User: An arginine on a helix sits amid the hydrophobic and charged residues of this site on a bacterial polymerase nucleotidyl transferase domain-containing protein. How does the nanobody meet it?

Target: MISEQTIQQAAHLLGEAAKPAKVILFGSYARGDARESSDLDFLVIEPELRDKFNEMVRLRQVLRPLRVPVDILVYSQEEINQQQGACSTAVYWALREGRVLYDTAH

Starting nanobody: QVQLVESGGGLVQPGGSLRLSCVASGFTLPGDYIIFMGWFRQAPGKEREGLSLIYWRAGGPTSYSDSVKGRFTISRDNAKNTVYLQMNSLKPEDTAVYYCVAGVFTGGGNDFYWGQGTQVTVSS

Structure prediction before any mutation:
Amino acid sequence: MISEQTIQQAAHLLGEAAKPAKVILFGSYARGDARESSDLDFLVIEPELRDKFNEMVRLRQVLRPLRVPVDILVYSQEEINQQQGACSTAVYWALREGRVLYDTAH
Amino acid sequence: QVQLVESGGGLVQPGGSLRLSCVASGFTLPGDYIIFMGWFRQAPGKEREGLSLIYWRAGGPTSYSDSVKGRFTISRDNAKNTVYLQMNSLKPEDTAVYYCVAGVFTGGGNDFYWGQGTQVTVSS
């Protein structure tokens, strides 16, 4: 099981690399039902975002030294506001029930 | 070591369609697994751009860049470790080398791999 200290460290690293940004923990670790095989799930929201896929790749490299499995979703604030790409309920639930761990997205 | 092999590129007329496939292989350790796969492209003289990603587990999102949304569809077959990109309504500006990508958890770390690329050329 991944510790709360490691979760906070990961969120801080993501936030500092992406700032201004909001970093939201979601999924099993946020719900409290994580298992040994569970990944950390983060939603990263950035006010401005040119290429969310290149940004996701960059942020994933920031976490490479942490030896924990992570999923990173990256969206612009505009995409979040429009709730566009209703591609899964994961983003929806992250916004409603996730834990905000870093927030400099003003 | 993890390898990604693309196929399905080629020459097509504007308005045409192509289907790209990418197979992930070379997992060497127990507990290695795919987190996501996806597609990027790079046209001559341009920066690499991301097109689409798909989570490898159920319930995970798919996402698309605005440049391809509505025309391209990503899909996966977990049993074959394969991701697909169905490209419809192709335009000359879609001409590029298309790269498969994968985020994986290997050896206790988060790794990212690129395929070798497959050429797609859209011309009249």
């Amino acid at each position: 099981m991944i510790s709360e200290q490691t979760i906070q460290q990961a969120a801080h690293l993501l936030g500092e690399a992406a700032k201004p940004a909001k970093v939201i923990l979601f999924g099993s670790y946020a719900r409290g039902d994580a298992r040994e095989s569970s990944d950390l799930d983060f939603l990263v929201i950035e006010p401005e975002l040119r290429d969310k896929f290149n940004e996701m790749v960059r942020l994933r490299q920031v976490l490479r030294p942490l030896r924990v499995p992570v999923d990173i979703l990256v969206y612009s604030q505009e995409e979040i506001n429009q709730q566009q790409g209703a591609c899964s309920t994961a983003v929806y639930w992250a916004l409603r029930e996730g834990r905000v761990l870093y927030d400099t997205a003003h | 070591q993890v390898q990604l092999v693309e196929s399905g590129g080629g020459l097509v007329q504007p308005g045409g369609s192509l289907r790209l496939s990418c197979v992930a292989s070379g997992f060497t350790l127990p507990g290695d697994y795919i987190i996501f796969m996806g597609w990027f492209r790079q046209a001559p003289g341009k920066e690499r751009e991301g097109l689409s990603l798909i989570y490898w587990r159920a319930g995970g999102p798919t996402s698309y860049s605005d440049s391809v949304k509505g025309r391209f569809t990503i899909s996966r077959d977990n049993a074959k470790n394969t991701v697909y990109l169905q490209m419809n309504s192709l335009k000359p500006e879609d001409t590029a080398v298309y790269y498969c990508v994968a985020g994986v958890f290997t050896g206790g770390g988060n790794d990212f791999y690129w395929g070798q690329g497959t050429q797609v050329t859209v011309s009249s």

Reply: That arginine is the target's Arg60, contacted by the binder's Phe36, Asn110 and Asp111. Numbering is sequential along each chain, with no antibody scheme. All structures and outcomes here are computed predictions, untested by experiment.

User: What happens in the first trial, G103D+G108Y in CDR3?

Reply: Predicted affinity falls sharply. Both binder glycines only graze the target, whereas Asp103 forms a salt bridge with target Arg60 and Tyr108 makes a backbone hydrogen bond to target Arg67. However, binder Asn110 and Asp111 lose their hydrogen bonds to target Val68 and Arg60, respectively, suggesting that the added side chains disturb the loop.

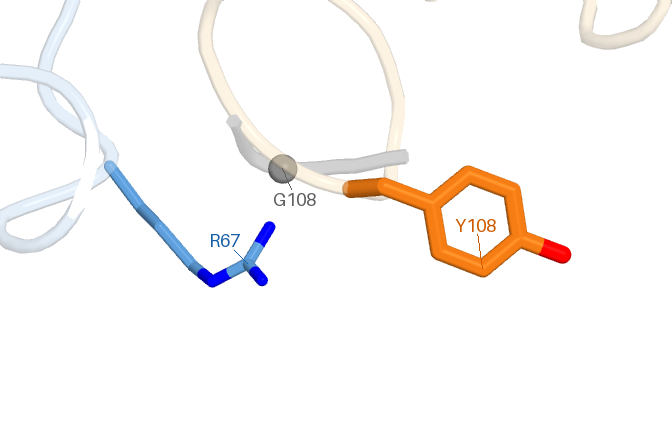
G108Y near target Arg67, with the old binder laid onto the new pose, the old residue gray, the new orange and the target blue. Each close-up shows one of several predicted models, with close polar atoms joined by dashes; a bond that most other predictions lack is treated as absent in the text.

User: What about N110L, also in CDR3?

Reply: It is predicted to bind far worse than the start. Binder Asn110 rests against target Arg60 and hydrogen-bonds to the backbone of Val68 and Val70. Leucine's side chain cannot make such bonds, which may be why the variant has no reliable modelled placement.

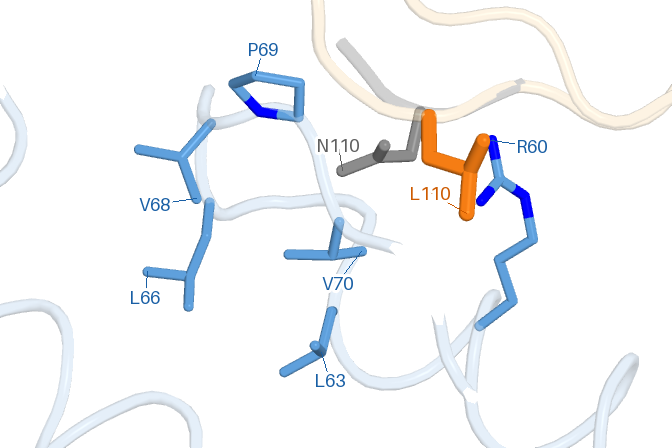
N110L laid onto the earlier pose, near target Arg60, Val68 and Val70.

User: And I35W+D111E, in CDR1 and CDR3?

Reply: The calculation strongly disfavors the pair and cannot place the binder with confidence. Originally, binder Ile35 skims target Asp39, Arg60, Val70 and Asp71, while binder Asp111 pairs with target Arg64. Tryptophan may crowd the site, or the longer glutamate may misalign that salt bridge.

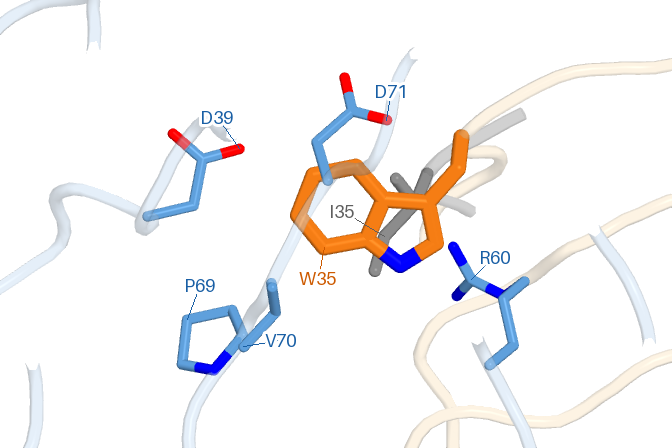
I35W among target Asp39, Arg60, Val70 and Asp71.

User: What does F105W do in CDR3?

Reply: Predicted affinity is about unchanged, so the start is kept. Either ring lies against target Arg67, Val68 and Pro69, suggesting that this loop accepts a larger aromatic. Elsewhere, binder Asn110 gains a backbone hydrogen bond to target Arg64, and binder Pro61 loses contact with target Leu73.

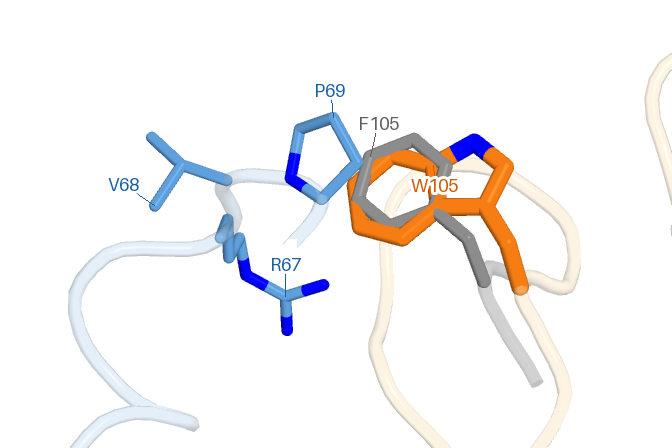
F105W beside target Arg67, Val68 and Pro69.

User: How does Y55A+F105M fare?

Reply: It is predicted to diminish binding greatly, and its pose is uncertain. Alanine removes the CDR2 ring that covers target Asp71 and Leu73, and methionine replaces the CDR3 ring beside target Pro69. Losing broad, flat packing surfaces probably hurts, though neither mutation can be singled out.

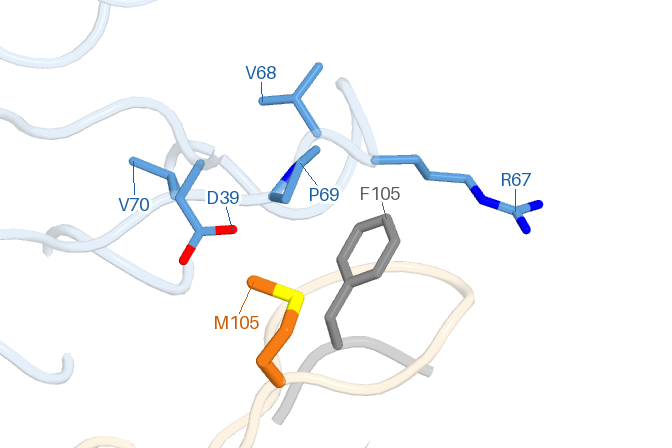
F105M near target Asp39, Arg67, Val68 and Pro69.

User: What about N110W+F112Y in CDR3?

Reply: Predicted affinity drops steeply, with no dependable pose. Tryptophan replaces the small amide that bonds to the target backbone, while tyrosine adds a hydroxyl to the ring touching target Val57. The N110L result makes the tryptophan a plausible cause, but the tyrosine could contribute.

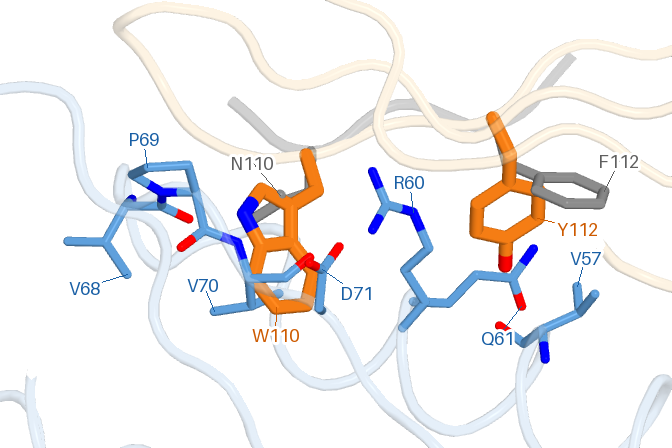
N110W+F112Y laid onto the earlier pose, near target Val57, Arg60, Val68 and Val70.

User: And P61L, in CDR2?

Reply: This is predicted to bind far better and becomes the best design so far. Like proline, binder Leu61 contacts Leu73 on a target strand, but its longer hydrophobic side chain and freer backbone may seat the loop better. New contacts also appear: binder Ile35 meets target Pro69, binder Ser63 hydrogen-bonds to target Lys52, and the backbones of binder Asn110 and target Arg64 bond.

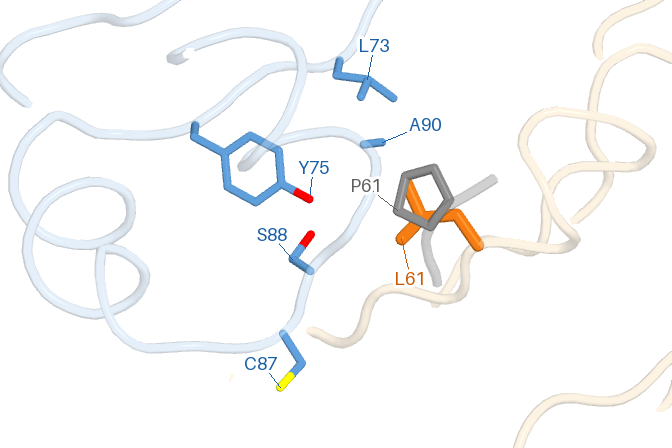
P61L beside target Leu73, Tyr75 and Ala90.

User: With Leu61 carried forward, what does G31S do in CDR1?

Reply: The calculation is essentially indifferent, so glycine stays. Neither residue keeps in contact with the target, which probably explains the tolerance.

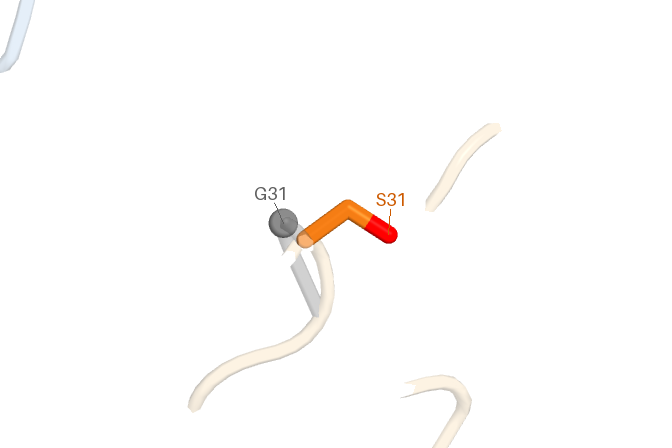
G31S, with no target residue near enough to draw.

User: What does N110L do in this background?

Reply: Again it is predicted to bind far worse, without a trustworthy pose. Here binder Asn110 nestles against target Arg64, Pro69 and Val70 and hydrogen-bonds to the backbone of Leu66, Val68 and Val70. Leucine is similar in size, so the amide's polarity seems to be what matters.

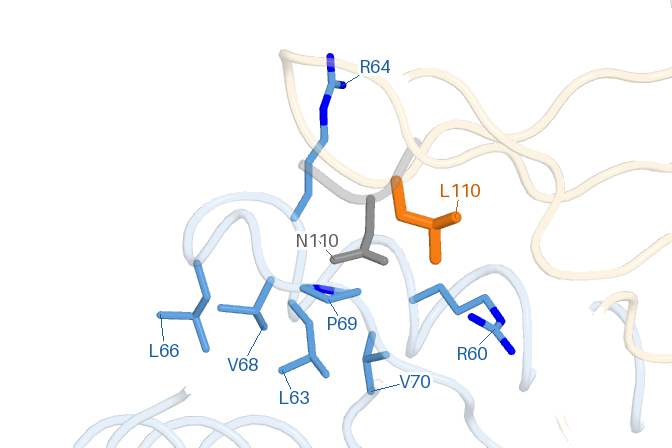
N110L among target Arg64, Leu66, Val68 and Val70.

User: And Y33V+N110K, in CDR1 and CDR3?

Reply: Predicted affinity falls a long way. Binder Tyr33 hydrogen-bonds to target Asp39 and touches Pro69, but neither Val33 nor Lys110 holds a lasting contact. Binder Ile35 also lets go of target Pro69, and binder Asp111 loses its bond to target Arg60. A long, positive lysine seems a poor substitute for asparagine among the target's arginines.

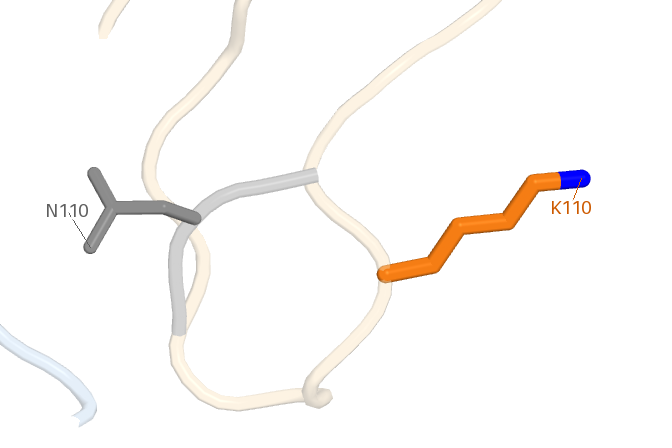
N110K, with the old binder laid onto the new pose and no target residue near enough to draw.

User: How about L61M+F105D, in CDR2 and CDR3?

Reply: The pair is heavily disfavored by the calculation. Binder Met61 still touches target Leu73, but Asp105 gives up the ring's packing and brings a negative charge near target Asp39. Lost packing and repulsion are likely causes, although other contacts shift and methionine is not tested alone.

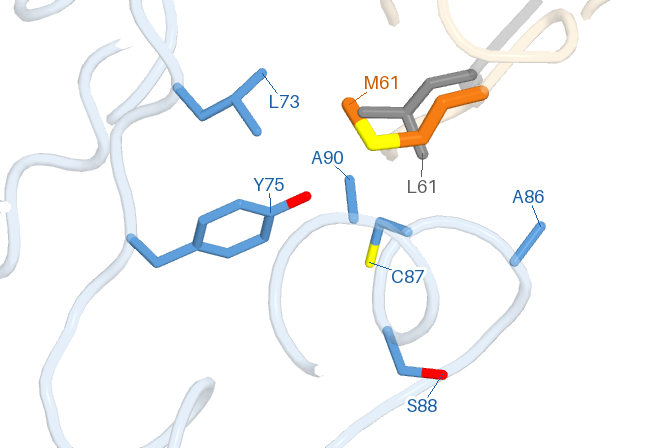
L61M beside target Leu73, Tyr75 and Ala90.

User: What does F36Y do in CDR1?

Reply: It is predicted to bind worse. Binder Phe36 lies against Met56 and Arg60 on the target helix, while tyrosine keeps only Met56. The hydroxyl may fit poorly there, and contacts gained elsewhere, such as binder Ile35 with target Asp71, apparently do not compensate.

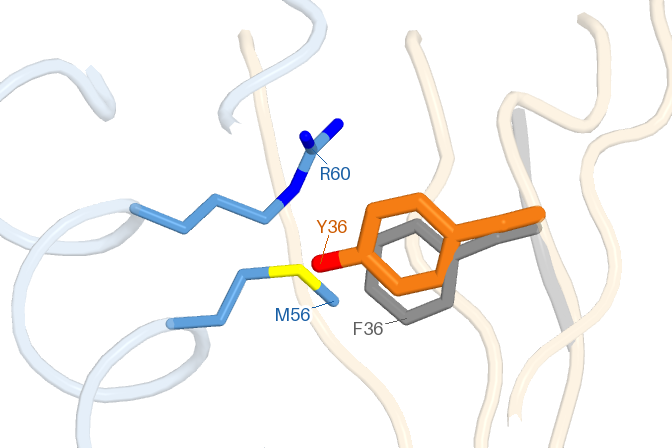
F36Y beside target Met56 and Arg60.

User: And I35K+L53V, in CDR1 and CDR2?

Reply: Predicted affinity rises, making this the best design so far. Where binder Ile35 touches target Pro69, Lys35 forms salt bridges with target Asp39 and Asp71 and leans on Val70. Binder Val53 keeps leucine's contact with target Phe53 and adds Met56. A positive charge plausibly suits the acidic patch, though the mutations are not tested separately. The gain comes despite binder Arg57 losing its bridge to target Asp39 and binder Asp66 approaching the like-charged target Glu79.

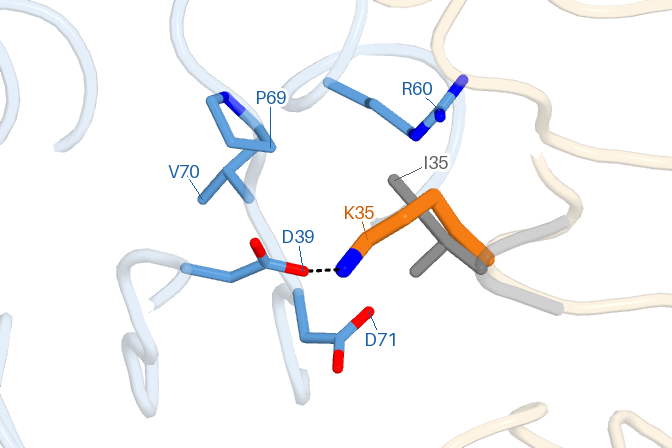
I35K among target Asp39, Val70 and Asp71.

User: Keeping those mutations, what about Y55F+V104Y, in CDR2 and CDR3?

Reply: This is predicted to diminish binding. Binder Phe55 still covers target Asp71 and Leu73 and adds Met56, but lacks tyrosine's hydrogen bond to the backbone of target Ile72. Binder Tyr104 retains valine's backbone bond to target Arg60, while binder Lys35 loses its bridge to target Asp71. The missing hydroxyl may matter, as may the added bulk in CDR3.

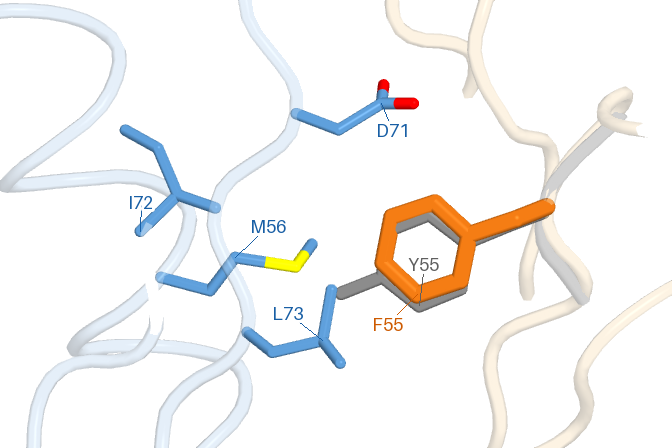
Y55F near target Met56, Asp71, Ile72 and Leu73.

User: What happens with Y33S in CDR1?

Reply: Predicted binding stays about level, and the mutation is not kept. Serine loses tyrosine's hydrogen bond to target Asp39. Binder Lys35 trades its bridge to target Asp71 for packing against Asp39, and binder Ser63 bonds to target Tyr75. The lost contacts seem either dispensable or offset.

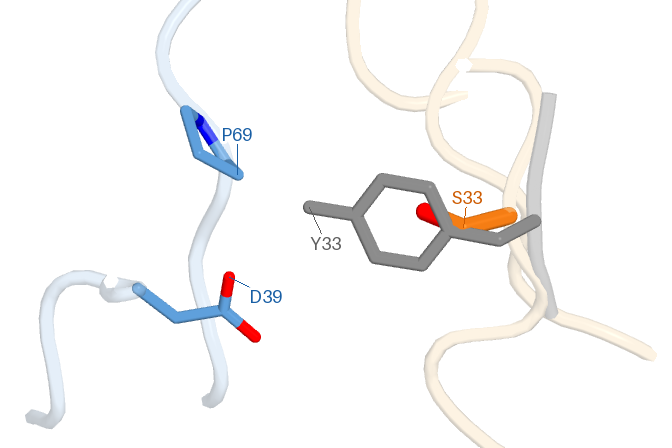
Y33S near target Asp39 and Pro69.

User: And G103Y+V104E in CDR3?

Reply: It is predicted to bind much worse. Binder Tyr103 presses against target Arg60, which glycine hardly reaches, but Glu104 loses valine's backbone bond to that arginine. Binder Asn110 stops packing there too, while binder Phe112 moves in, and contacts at the acidic patch reshuffle. As in the first trial, a side chain at position 103 may distort the loop, though neither trial isolates it.

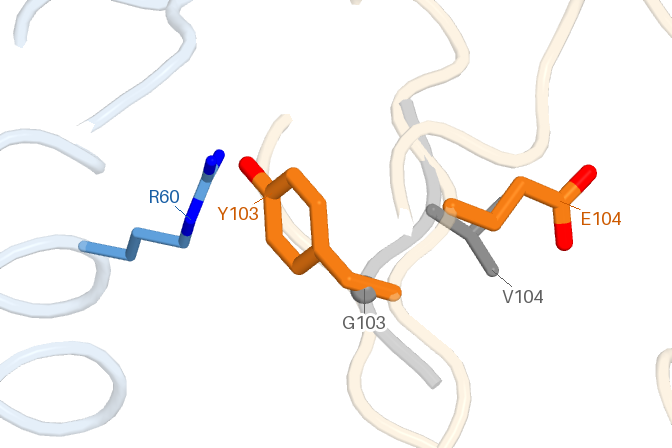
G103Y+V104E beside target Arg60.

User: Which design comes out best overall?

Reply: The one carrying I35K+L53V+P61L, which has a confidently modelled interface and is predicted to bind far better than the start.

Its sequence: QVQLVESGGGLVQPGGSLRLSCVASGFTLPGDYIKFMGWFRQAPGKEREGLSVIYWRAGGLTSYSDSVKGRFTISRDNAKNTVYLQMNSLKPEDTAVYYCVAGVFTGGGNDFYWGQGTQVTVSS

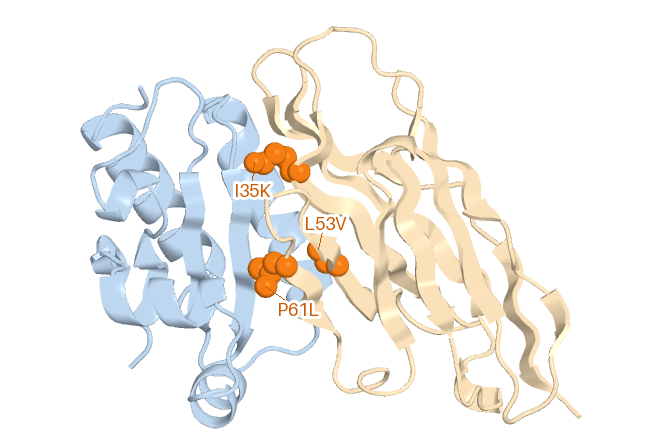
The whole final complex, with the target pale blue, the binder pale orange and the I35K+L53V+P61L side chains as orange spheres.

User: So what does this target want from a binder?

Reply: The predictions favor leucine at binder position 61, against target Leu73 and Ala90, the clearest gain from a single mutation. They also favor, as a pair, a positive Lys35 facing target Asp39 and Asp71 and a compact, hydrophobic Val53 on target Phe53 and Met56.

Around target Arg60, they favor keeping the binder's Phe36 and especially Asn110, whose small amide also reaches the target backbone. Binder position 105 appears to want an aromatic ring, and position 55 a tyrosine that both packs and hydrogen-bonds. Binder Glu47, Arg57 and Asp111 supply complementary charges, though none is varied alone, while positions 31 and 33 tolerate serine.

The calculations disfavor replacing Asn110 or adding a hydroxyl to Phe36. Judging only from paired mutations, they also argue against tryptophan at binder position 35, an acid at 105 near target Asp39, and side chains in place of the CDR3 glycines at 103 and 108.